Target, metallo-beta-lactamase: MKIEKILEPSFGENMYILVDEETKKCAVVDPGGAEDKILNYIKNNGLTLEYILLTHGHGDHIGAVKSIREKTGAKVVAHTDEKELLNDNRKNLSCMMPHCGPQELDADIYVNDKEKLTLGNLKLSFIHTPGHTKGGMCIRVNDDMFTGDTLFAGSIGRTDFIGGSYKELEKSLKKLSKYENDVKIHPGHGPSSTLGIEKTSNPYMSR

Starting nanobody, numbered sequentially along the chain: DVQLVESGGGLVQPGGSLRLSCAASESLYNLPLMAWYRQGPGEQRELVAVITLKGDTKYADSVKGRFTISRDNAKNMVYLLMSNLRPEDTAVYYCNRLFLIPWGQGTQVTVSS

The predicted pose of the binder on its target:
Amino acid sequence: MKIEKILEPSFGENMYILVDEETKKCAVVDPGGAEDKILNYIKNNGLTLEYILLTHGHGDHIGAVKSIREKTGAKVVAHTDEKELLNDNRKNLSCMMPHCGPQELDADIYVNDKEKLTLGNLKLSFIHTPGHTKGGMCIRVNDDMFTGDTLFAGSIGRTDFIGGSYKELEKSLKKLSKYENDVKIHPGHGPSSTLGIEKTSNPYMSR
Amino acid sequence: DVQLVESGGGLVQPGGSLRLSCAASESLYNLPLMAWYRQGPGEQRELVAVITLKGDTKYADSVKGRFTISRDNAKNMVYLLMSNLRPEDTAVYYCNRLFLIPWGQGTQVTVSS
């Protein structure tokens, strides 16, 4: 398994390519922009893109979804509670994103908490973590977790956008605290960390 | 911890102008996406303007053509030039990174005759 991080330069948003090296199948996580970087990586490594995985539907995470789906036929995956945000460019704030026009889109596959998908030989697990958005989710594969804008190294996502709730985010963080300390987190912004580090030193996760 | 301090608010008559300032405690070269928000009495905080590191901007429809966001990365300053102010622009104005907490104290803008 390989995880490639690609920084979107306009938004400072982390995009990820999750590769099953055995089957050459891959997924992209939160393609906020720079679609040519993503498509070139896939082509240059002889990969087949199966999924576009969305931790949540804010404009800085979805800006390249339509173009990548059209060019690859990949299936868009989101949590069922994220549909309203994805469908409305004002709610997802894409109308406020420089360089991208308003984005309104739908997922091909809507998942719920604890559901799983297969990427080649990899098993993707979906964890509903509302609070930053109603349908925010984390995506676990082996000892790695894509946390989107739920949990950052040393911080958390804001809860004052439409559909946000600090009380829901608190519950979601408690849910994440039950996972193994060795789990490496890959957030939507900023550096990677581990759940063990965040449980002890994150002011919003440590008590 | 990034500290963001807003200033430049005040009382102004309708049609007037103000320039708000935001001083960052950290290099703006590390803060690629900066924004101004406002919160009126009893209202939710709304996003007003966004600026990228490269200087690209976007505005809410309610302020488009009247407000100008800018940044001076060398001075670690973000600005909001507000022109042709209206009573409905009365709010506490905050600057922040678009996706991060915490908030500063903000700066009060009051537009009244």
């Amino acid at each position: 398994m390989k995880i490639e991080k690609i920084l979107e330069p306009s938004f400072g948003e982390n995009m990820y390519i999750l590769v099953d090296e055995e089957t050459k199948k891959c997924a992209v996580v939160d393609p906020g922009g720079a679609e040519d970087k993503i498509l070139n990586y896939i082509k240059n490594n002889g990969l087949t893109l199966e999924y576009i995985l969305l931790t949540h539907g804010h404009g800085d995470h979805i800006g390249a979804v339509k173009s990548i789906r059209e060019k690859t036929g990949a299936k868009v995956v989101a949590h069922t509670d994220e549909k309203e945000l994805l469908n409305d460019n004002r709610k997802n704030l894409s109308c406020m994103m420089p360089h991208c026009g308003p984005q309104e889109l739908d997922a091909d596959i809507y998942v719920n908490d604890k559901e799983k998908l297969t990427l080649g030989n990899l098993k993707l697990s979906f964890i509903h973590t509302p609070g930053h958005t109603k349908g925010g989710m984390c995506i676990r594969v082996n000892d790695d977790m894509f946390t989107g804008d739920t949990l950052f190294a040393g911080s958390i996502g804001r809860t004052d956008f439409i559909g946000g709730s600090y009380k829901e985010l608190e519950k979601s963080l408690k849910k994440l605290s039950k996972y193994e300390n060795d789990v490496k987190i890959h957030p939507g912004h900023g550096p990677s960390s581990t759940l063990g580090i965040e449980k002890t030193s994150n002011p919003y996760m440590s008590r | 911890d990034v500290q963001l301090v807003e200033s430049g608010g005040g009382l102004v008559q309708p049609g007037g102008s103000l320039r708000l300032s935001c001083a960052a405690s950290e290099s703006l070269y590390n803060l690629p996406l900066m924004a101004w928000y406002r919160q009126g009495p009893g209202e939710q905080r709304e996003l007003v303007a966004v600026i990228t590191l490269k200087g690209d901007t976007k505005y809410a429809d309610s302020v488009k053509g009247r407000f100008t966001i800018s940044r001076d990365n060398a001075k670690n300053m973000v600005y909001l030039l507000m022109s042709n102010l209206r009573p409905e622009d009365t709010a506490v104005y905050y600057c922040n990174r678009l996706f991060l907490i915490p908030w500063g104290q903000g700066t009060q803008v009051t537009v009244s005759s």

Every structure and binding outcome here comes from computation, not experiment.

## Variant 1

Problem: The starting nanobody is the reference, and it has no dependable pose from which to read contacts. What do L100G and I101L in its CDR3 do?

Solution: The variant is less likely to bind, by the model, and is dropped. Its pose is also uncertain, so contacts offer no explanation.

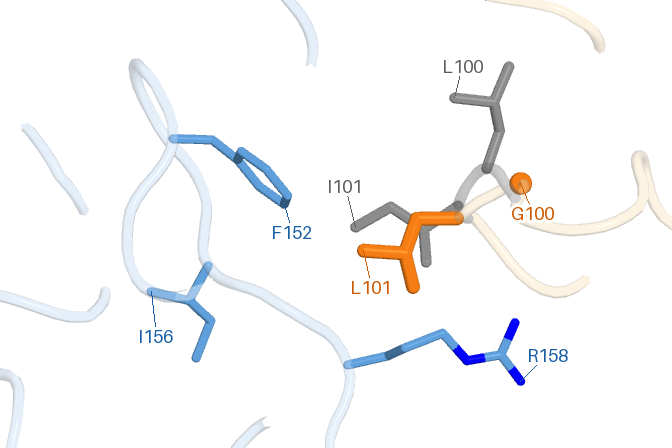
L100G and I101L near target Phe152, Ile156 and Arg158, with the old binder laid onto the new pose (old side chains gray, new ones orange, target residues blue). Each close-up shows one of several predicted models, with close polar atoms joined by dashes; the text goes by what most predictions agree on, which may be fewer bonds.

## Variant 2

Problem: Neither Lys58 in the binder's CDR2 nor Phe99 in CDR3 has a known partner. How do K58R and F99L fare?

Solution: They are predicted to be damaging and are set aside. One keeps a positive charge and the other removes a ring, but no clear pose reveals which matters.

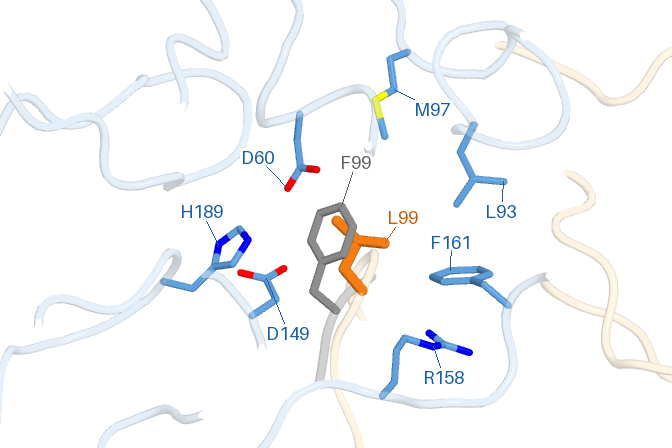
F99L with target Asp60, Leu93, Met97 and His189.

## Variant 3

Problem: T57V and Y59L remove two hydroxyl groups from the binder's CDR2, whose contacts are unknown. Does a greasier loop make a difference?

Solution: The pair is predicted to be tolerated, with about the same result and still no reliable placement. The reference stays.

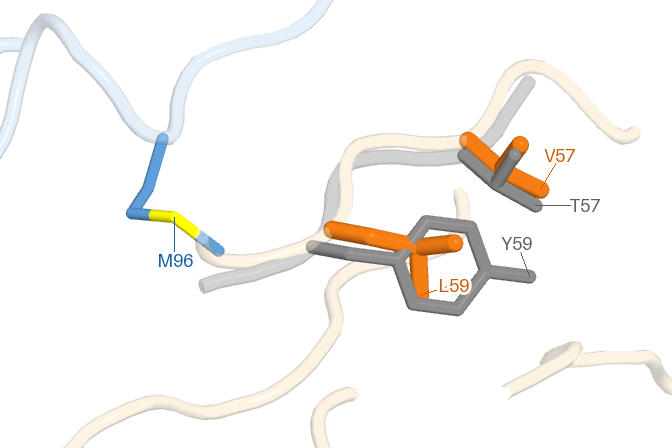
T57V and Y59L, shown with target Met96.

## Variant 4

Problem: Binder Leu98 and Ile101 have no established contacts. What happens to this CDR3 with L98P and I101L?

Solution: The variant is inferior by the score and is discarded. Proline restricts the backbone and removes a hydrogen-bond donor, but without a trustworthy pose that reason is only a guess.

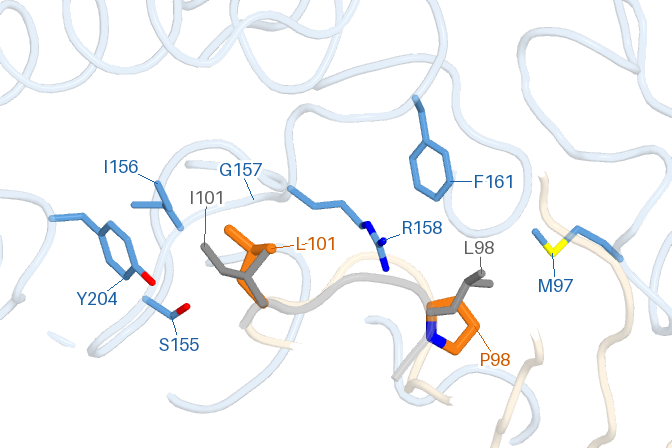
I101L and L98P with target Met97, Ile156, Arg158 and Phe161.

## Variant 5

Problem: V50A shrinks one CDR2 side chain while K58Y makes another aromatic. Neither original has a defined partner. How does the trade turn out?

Solution: By the model, binding becomes less likely, so neither mutation is kept. The docking remains too doubtful to say why.

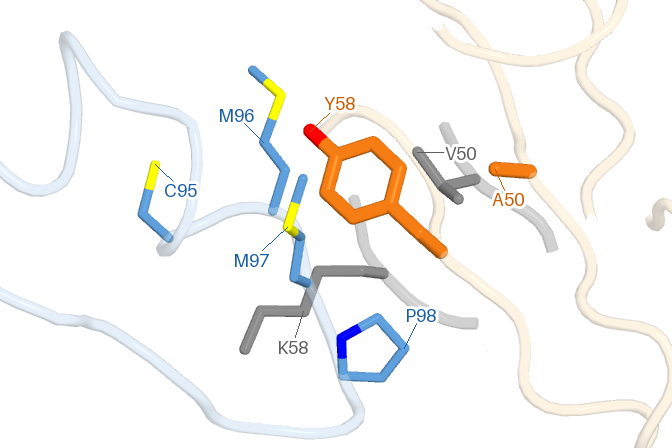
K58Y and V50A beside target Cys95, Met96, Met97 and Pro98.

## Variant 6

Problem: Binder Lys58 and Phe99 still lack known contacts. What if K58F adds a ring to CDR2 while F99L takes one from CDR3?

Solution: The prediction is damaging, and the reference stands. No dependable pose appears. F99L is shared with variant 2, but so is the loss of Lys58, so blame cannot be assigned.

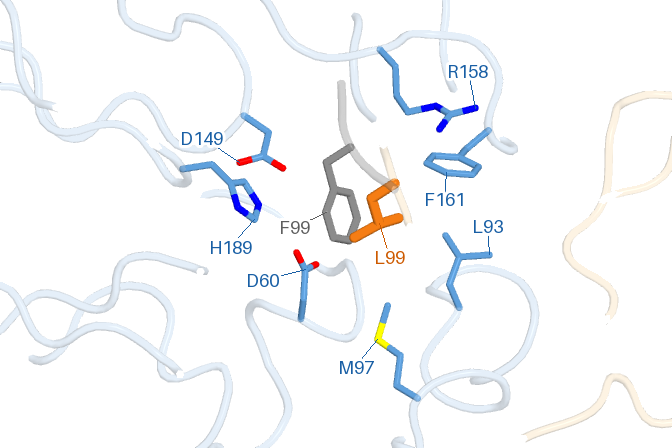
F99L among target Asp60, Asp149, Arg158 and Phe161.

## Variant 7

Problem: D56N removes a charge and Y59F a hydroxyl, at CDR2 positions with no assigned contacts. Do such small changes register?

Solution: They do: the variant is inferior by the score and is left behind. Its placement is unresolved, as is the cause.

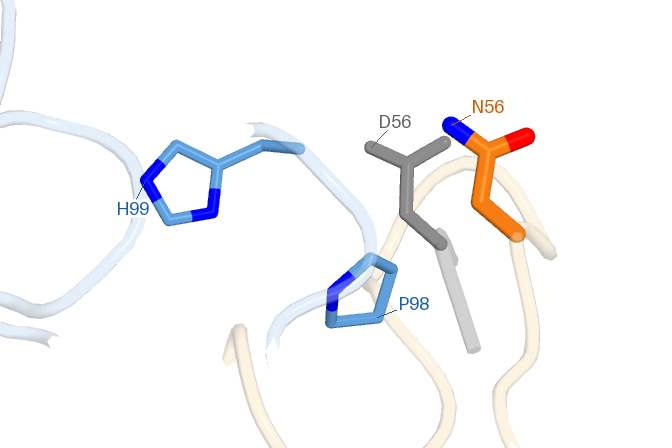
D56N next to target Pro98 and His99.

## Variant 8

Problem: Binder Thr57 in CDR2 and Leu100 in CDR3 have no reliable partners. What comes of T57V with L100F?

Solution: This variant is less likely to bind, by the model, and is not kept. T57V appeared in a tolerated pair, which casts suspicion on L100F, though no firm pose supports that inference.

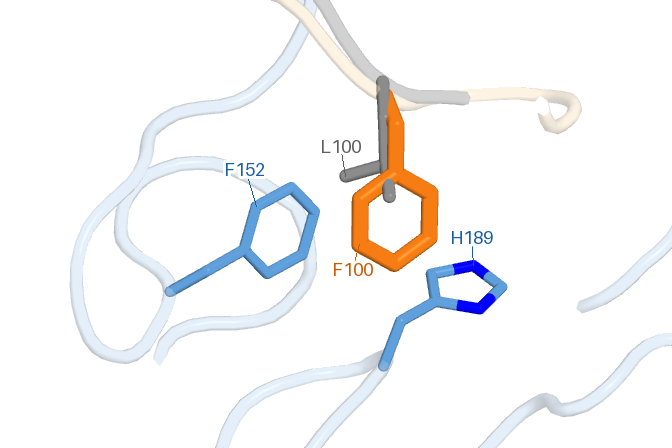
L100F with target Phe152 and His189.

## Variant 9

Problem: P32I replaces a rigid proline in CDR1, and T57F puts a ring in CDR2. Neither old residue has known contacts. What is the effect?

Solution: The pair is predicted to be advantageous and becomes the reference. A pose now emerges, with binder Ile32 grazing target Pro9, Ser10 and Gly12, and binder Phe57 brushing target Pro98. Such light contacts hardly explain the gain; a change in loop shape may contribute.

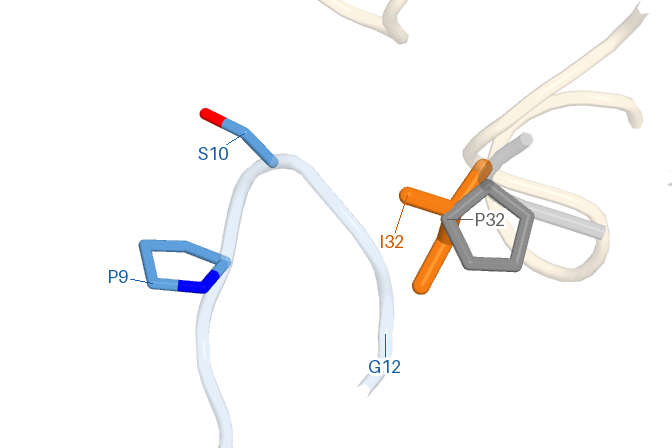
P32I alongside target Pro9, Ser10 and Gly12.

## Variant 10

Problem: Binder Lys58 rests on target Met96 and Pro98, and binder Ile101 lies against target Arg158. What follows from K58R and I101Q?

Solution: Inferior by the score, the variant is rejected. The pose becomes uncertain again. Both mutations put larger polar groups at packing sites, which may disturb the fit.

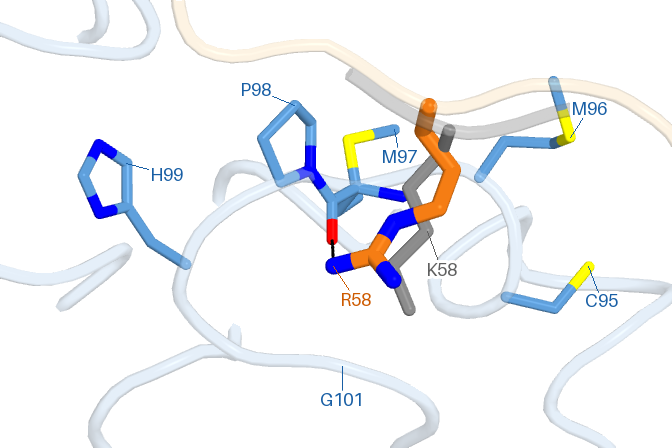
K58R with target Met96, Met97, Pro98 and His99.

## Variant 11

Problem: In CDR2, binder Thr52 sits against target Pro98, while Tyr59 only skims target Met96. How are T52R and Y59Q received?

Solution: The variant is far less likely to bind, by the model, and is dropped. No credible pose survives. A long, charged arginine may not fit where a small threonine meets the proline ring.

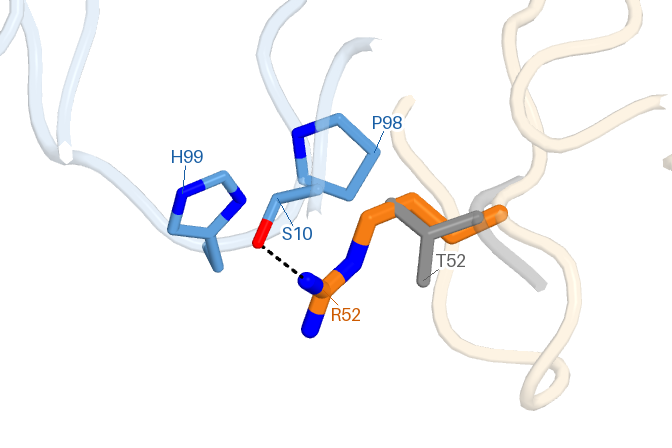
T52R near target Ser10, Pro98 and His99.

## Variant 12

Problem: Binder Tyr59 lightly touches target Met96, and binder Phe99 presses on target Asp60. What does Y59Q do when paired with F99L?

Solution: These mutations are predicted to be tolerated, leaving the reference in place. Gln59 still grazes Met96 and Leu99 meets target His189, although binder Val50 loses its packing on Met96. The result points toward T52R as the trouble in variant 11, without isolating it.

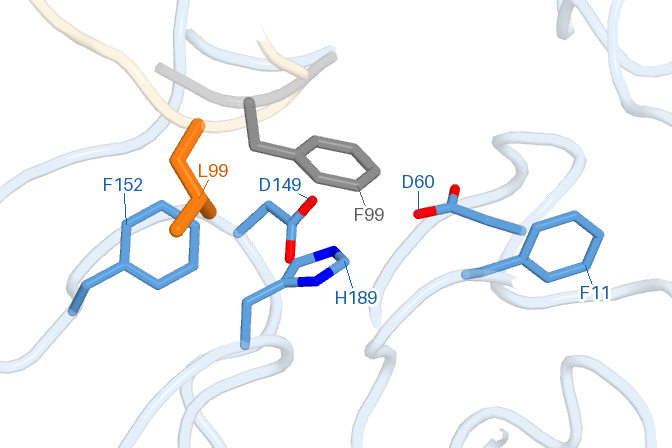
F99L with target Phe11, Asp60, Phe152 and His189.

## Variant 13

Problem: Binder Val50 and Lys58 both nestle against target Met96 and Pro98. What happens when V50I and K58W enlarge them?

Solution: The change is predicted to be severely damaging and is discarded. The variant has no reliable pose, perhaps because two bulkier side chains crowd one already occupied patch.

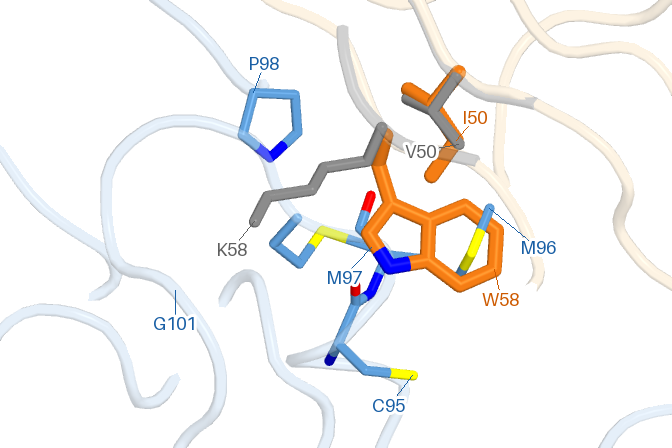
K58W and V50I near target Met96, Met97 and Pro98, with the variant laid onto the earlier design's pose.

## Variant 14

Problem: In CDR3, binder Leu100 just reaches target Arg158, and Pro102 makes no lasting contact. What do L100M and P102E bring?

Solution: Superior by the score, this variant takes over as the reference. Met100 settles against target Phe152, Glu102 hydrogen-bonds to target Ser155 and Tyr204, and binder Ile101 gains packing on target Ile156. A flexible methionine plausibly suits the ring, and a carboxylate the two hydroxyls, but their shares cannot be separated.

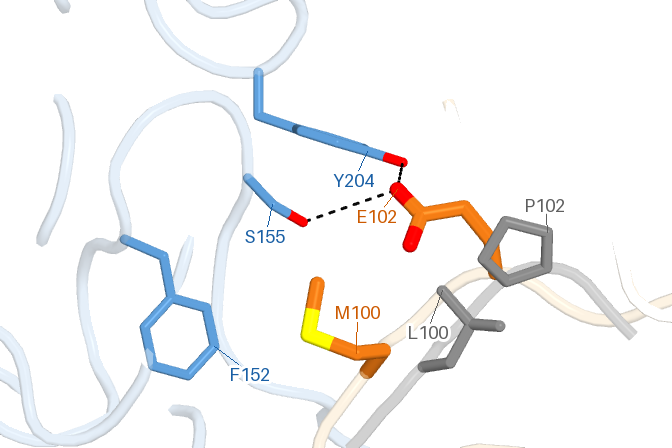
L100M and P102E with target Phe152, Ser155 and Tyr204.

## Variant 15

Problem: In CDR1, binder Ile32 lies on target Gly12, and Leu33 on target Phe11. How do I32M and L33I compare?

Solution: Binding is less likely, by the model, so the reference holds. Met32 reaches target Pro9 as well as Gly12, and Ile33 keeps Phe11, but binder Lys58 loses target Cys95. The reshaped loop may shift the nanobody, though the contacts explain little.

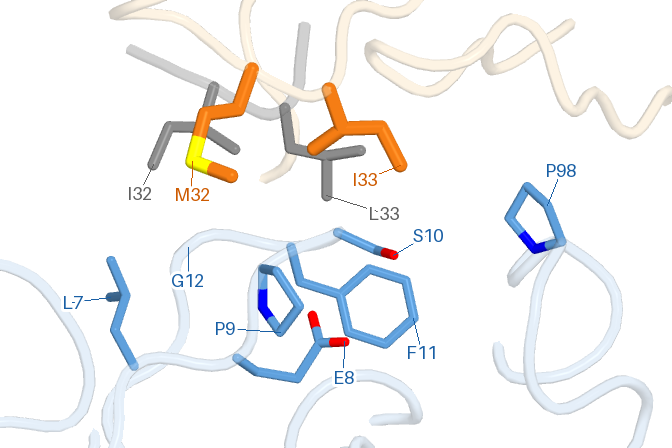
I32M and L33I beside target Pro9, Ser10, Phe11 and Gly12.

## Variant 16

Problem: Binder Leu33 touches target Phe11. Binder Phe99 leans on target His189 and shares a backbone hydrogen bond with target Arg158. What about the larger L33F and F99W?

Solution: The pair is predicted to be advantageous and is carried forward as the reference. Phe33 spans target Phe11, Met97 and Pro98, while Trp99 packs against target Phe152 and His189. Binder Tyr37 loses target Phe161, and binder Arg45 loses its salt bridge to target Asp160. The broader aromatic surfaces probably outweigh those losses.

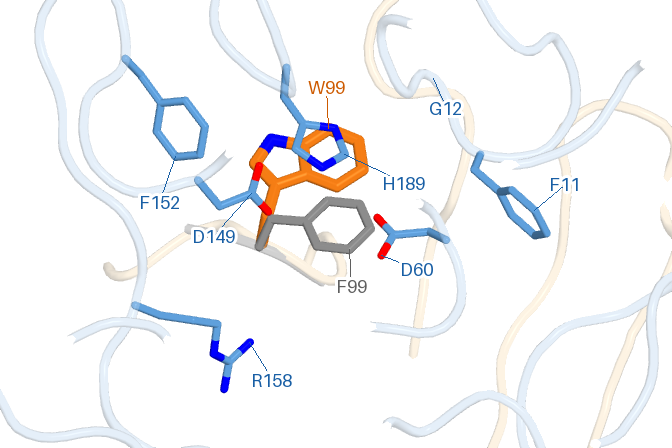
F99W among target Phe11, Asp60, Phe152 and His189.

## Variant 17

Problem: Binder Leu98 contacts target Met97 and makes a backbone hydrogen bond to target Arg158. Binder Ile101 packs against target Ile156, Arg158 and Tyr204. Where do L98M and I101G lead?

Solution: The variant is superior by the score and becomes the reference. Met98 keeps the hydrogen bond and rests on target Phe161, while the Gly101 backbone also bonds to Arg158.

In the binder's framework, Tyr37 regains Phe161 but gives up its packing and hydrogen bond with Arg158, and Arg45 recovers its salt bridge to target Asp160. Binder Lys58 gains target Met97, and binder Trp99 loses target Phe152. Glycine's freedom and methionine's reach may together let CDR3 settle differently.

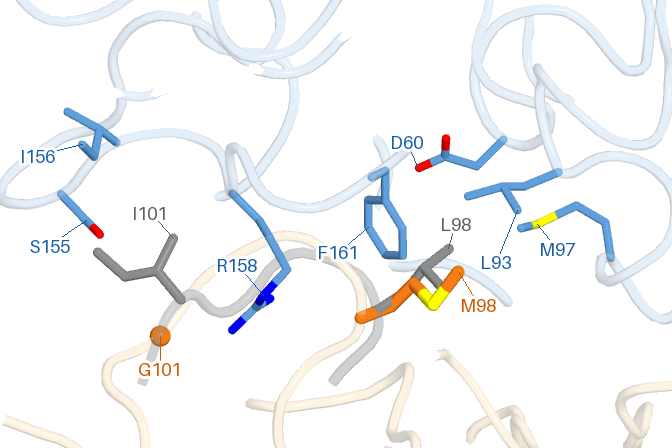
L98M and I101G with target Met97, Ile156, Arg158 and Phe161.

## What the predictions favor

The best design is variant 17, which carries P32I, L33F, T57F, L98M, F99W, L100M, I101G and P102E. It is far more likely to bind than the start, by the model, although its interface is only moderately certain.

Final nanobody: DVQLVESGGGLVQPGGSLRLSCAASESLYNLIFMAWYRQGPGEQRELVAVITLKGDFKYADSVKGRFTISRDNAKNMVYLLMSNLRPEDTAVYYCNRMWMGEWGQGTQVTVSS

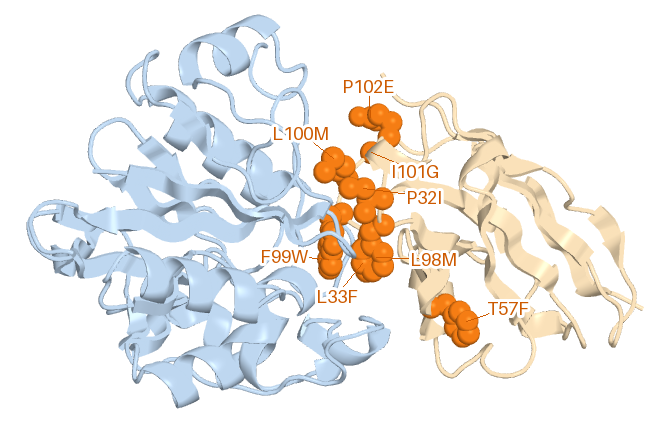
The whole final complex, with the target pale blue, the binder pale orange and side chains that differ from the start as orange spheres.

The predictions favor a CDR3 built around a large aromatic side chain. Binder Trp99 packs among target His58, Asp60, Leu93, Met97, His132, Phe161 and His189, and hydrogen-bonds to Asp60. Flexible methionines flank it, while the binder's backbone from Arg97 to Gly101 bonds to target Arg158. Binder Glu102 supplies an acceptor for target Tyr204.

The target's nonpolar stretch from Met96 to Pro98 is covered by aromatic binder Phe33, compact Val50 and Thr52, and slender Lys58. Around the edges, binder Ile32 meets target Gly12, binder Asp56 bonds to target His99, and framework Tyr37 and Leu47 cover target Phe161. Binder Arg45 and Asp61 form salt bridges with target Asp160 and Arg90, respectively.

Since all mutations come in pairs, the cautions are inferences. The predictions argue most strongly against added bulk at binder positions 50, 52 and 58, and every variant replacing Lys58 is inferior by the score. They also discourage proline at 98, and glycine or phenylalanine at 100, though that evidence comes from variants with no dependable pose.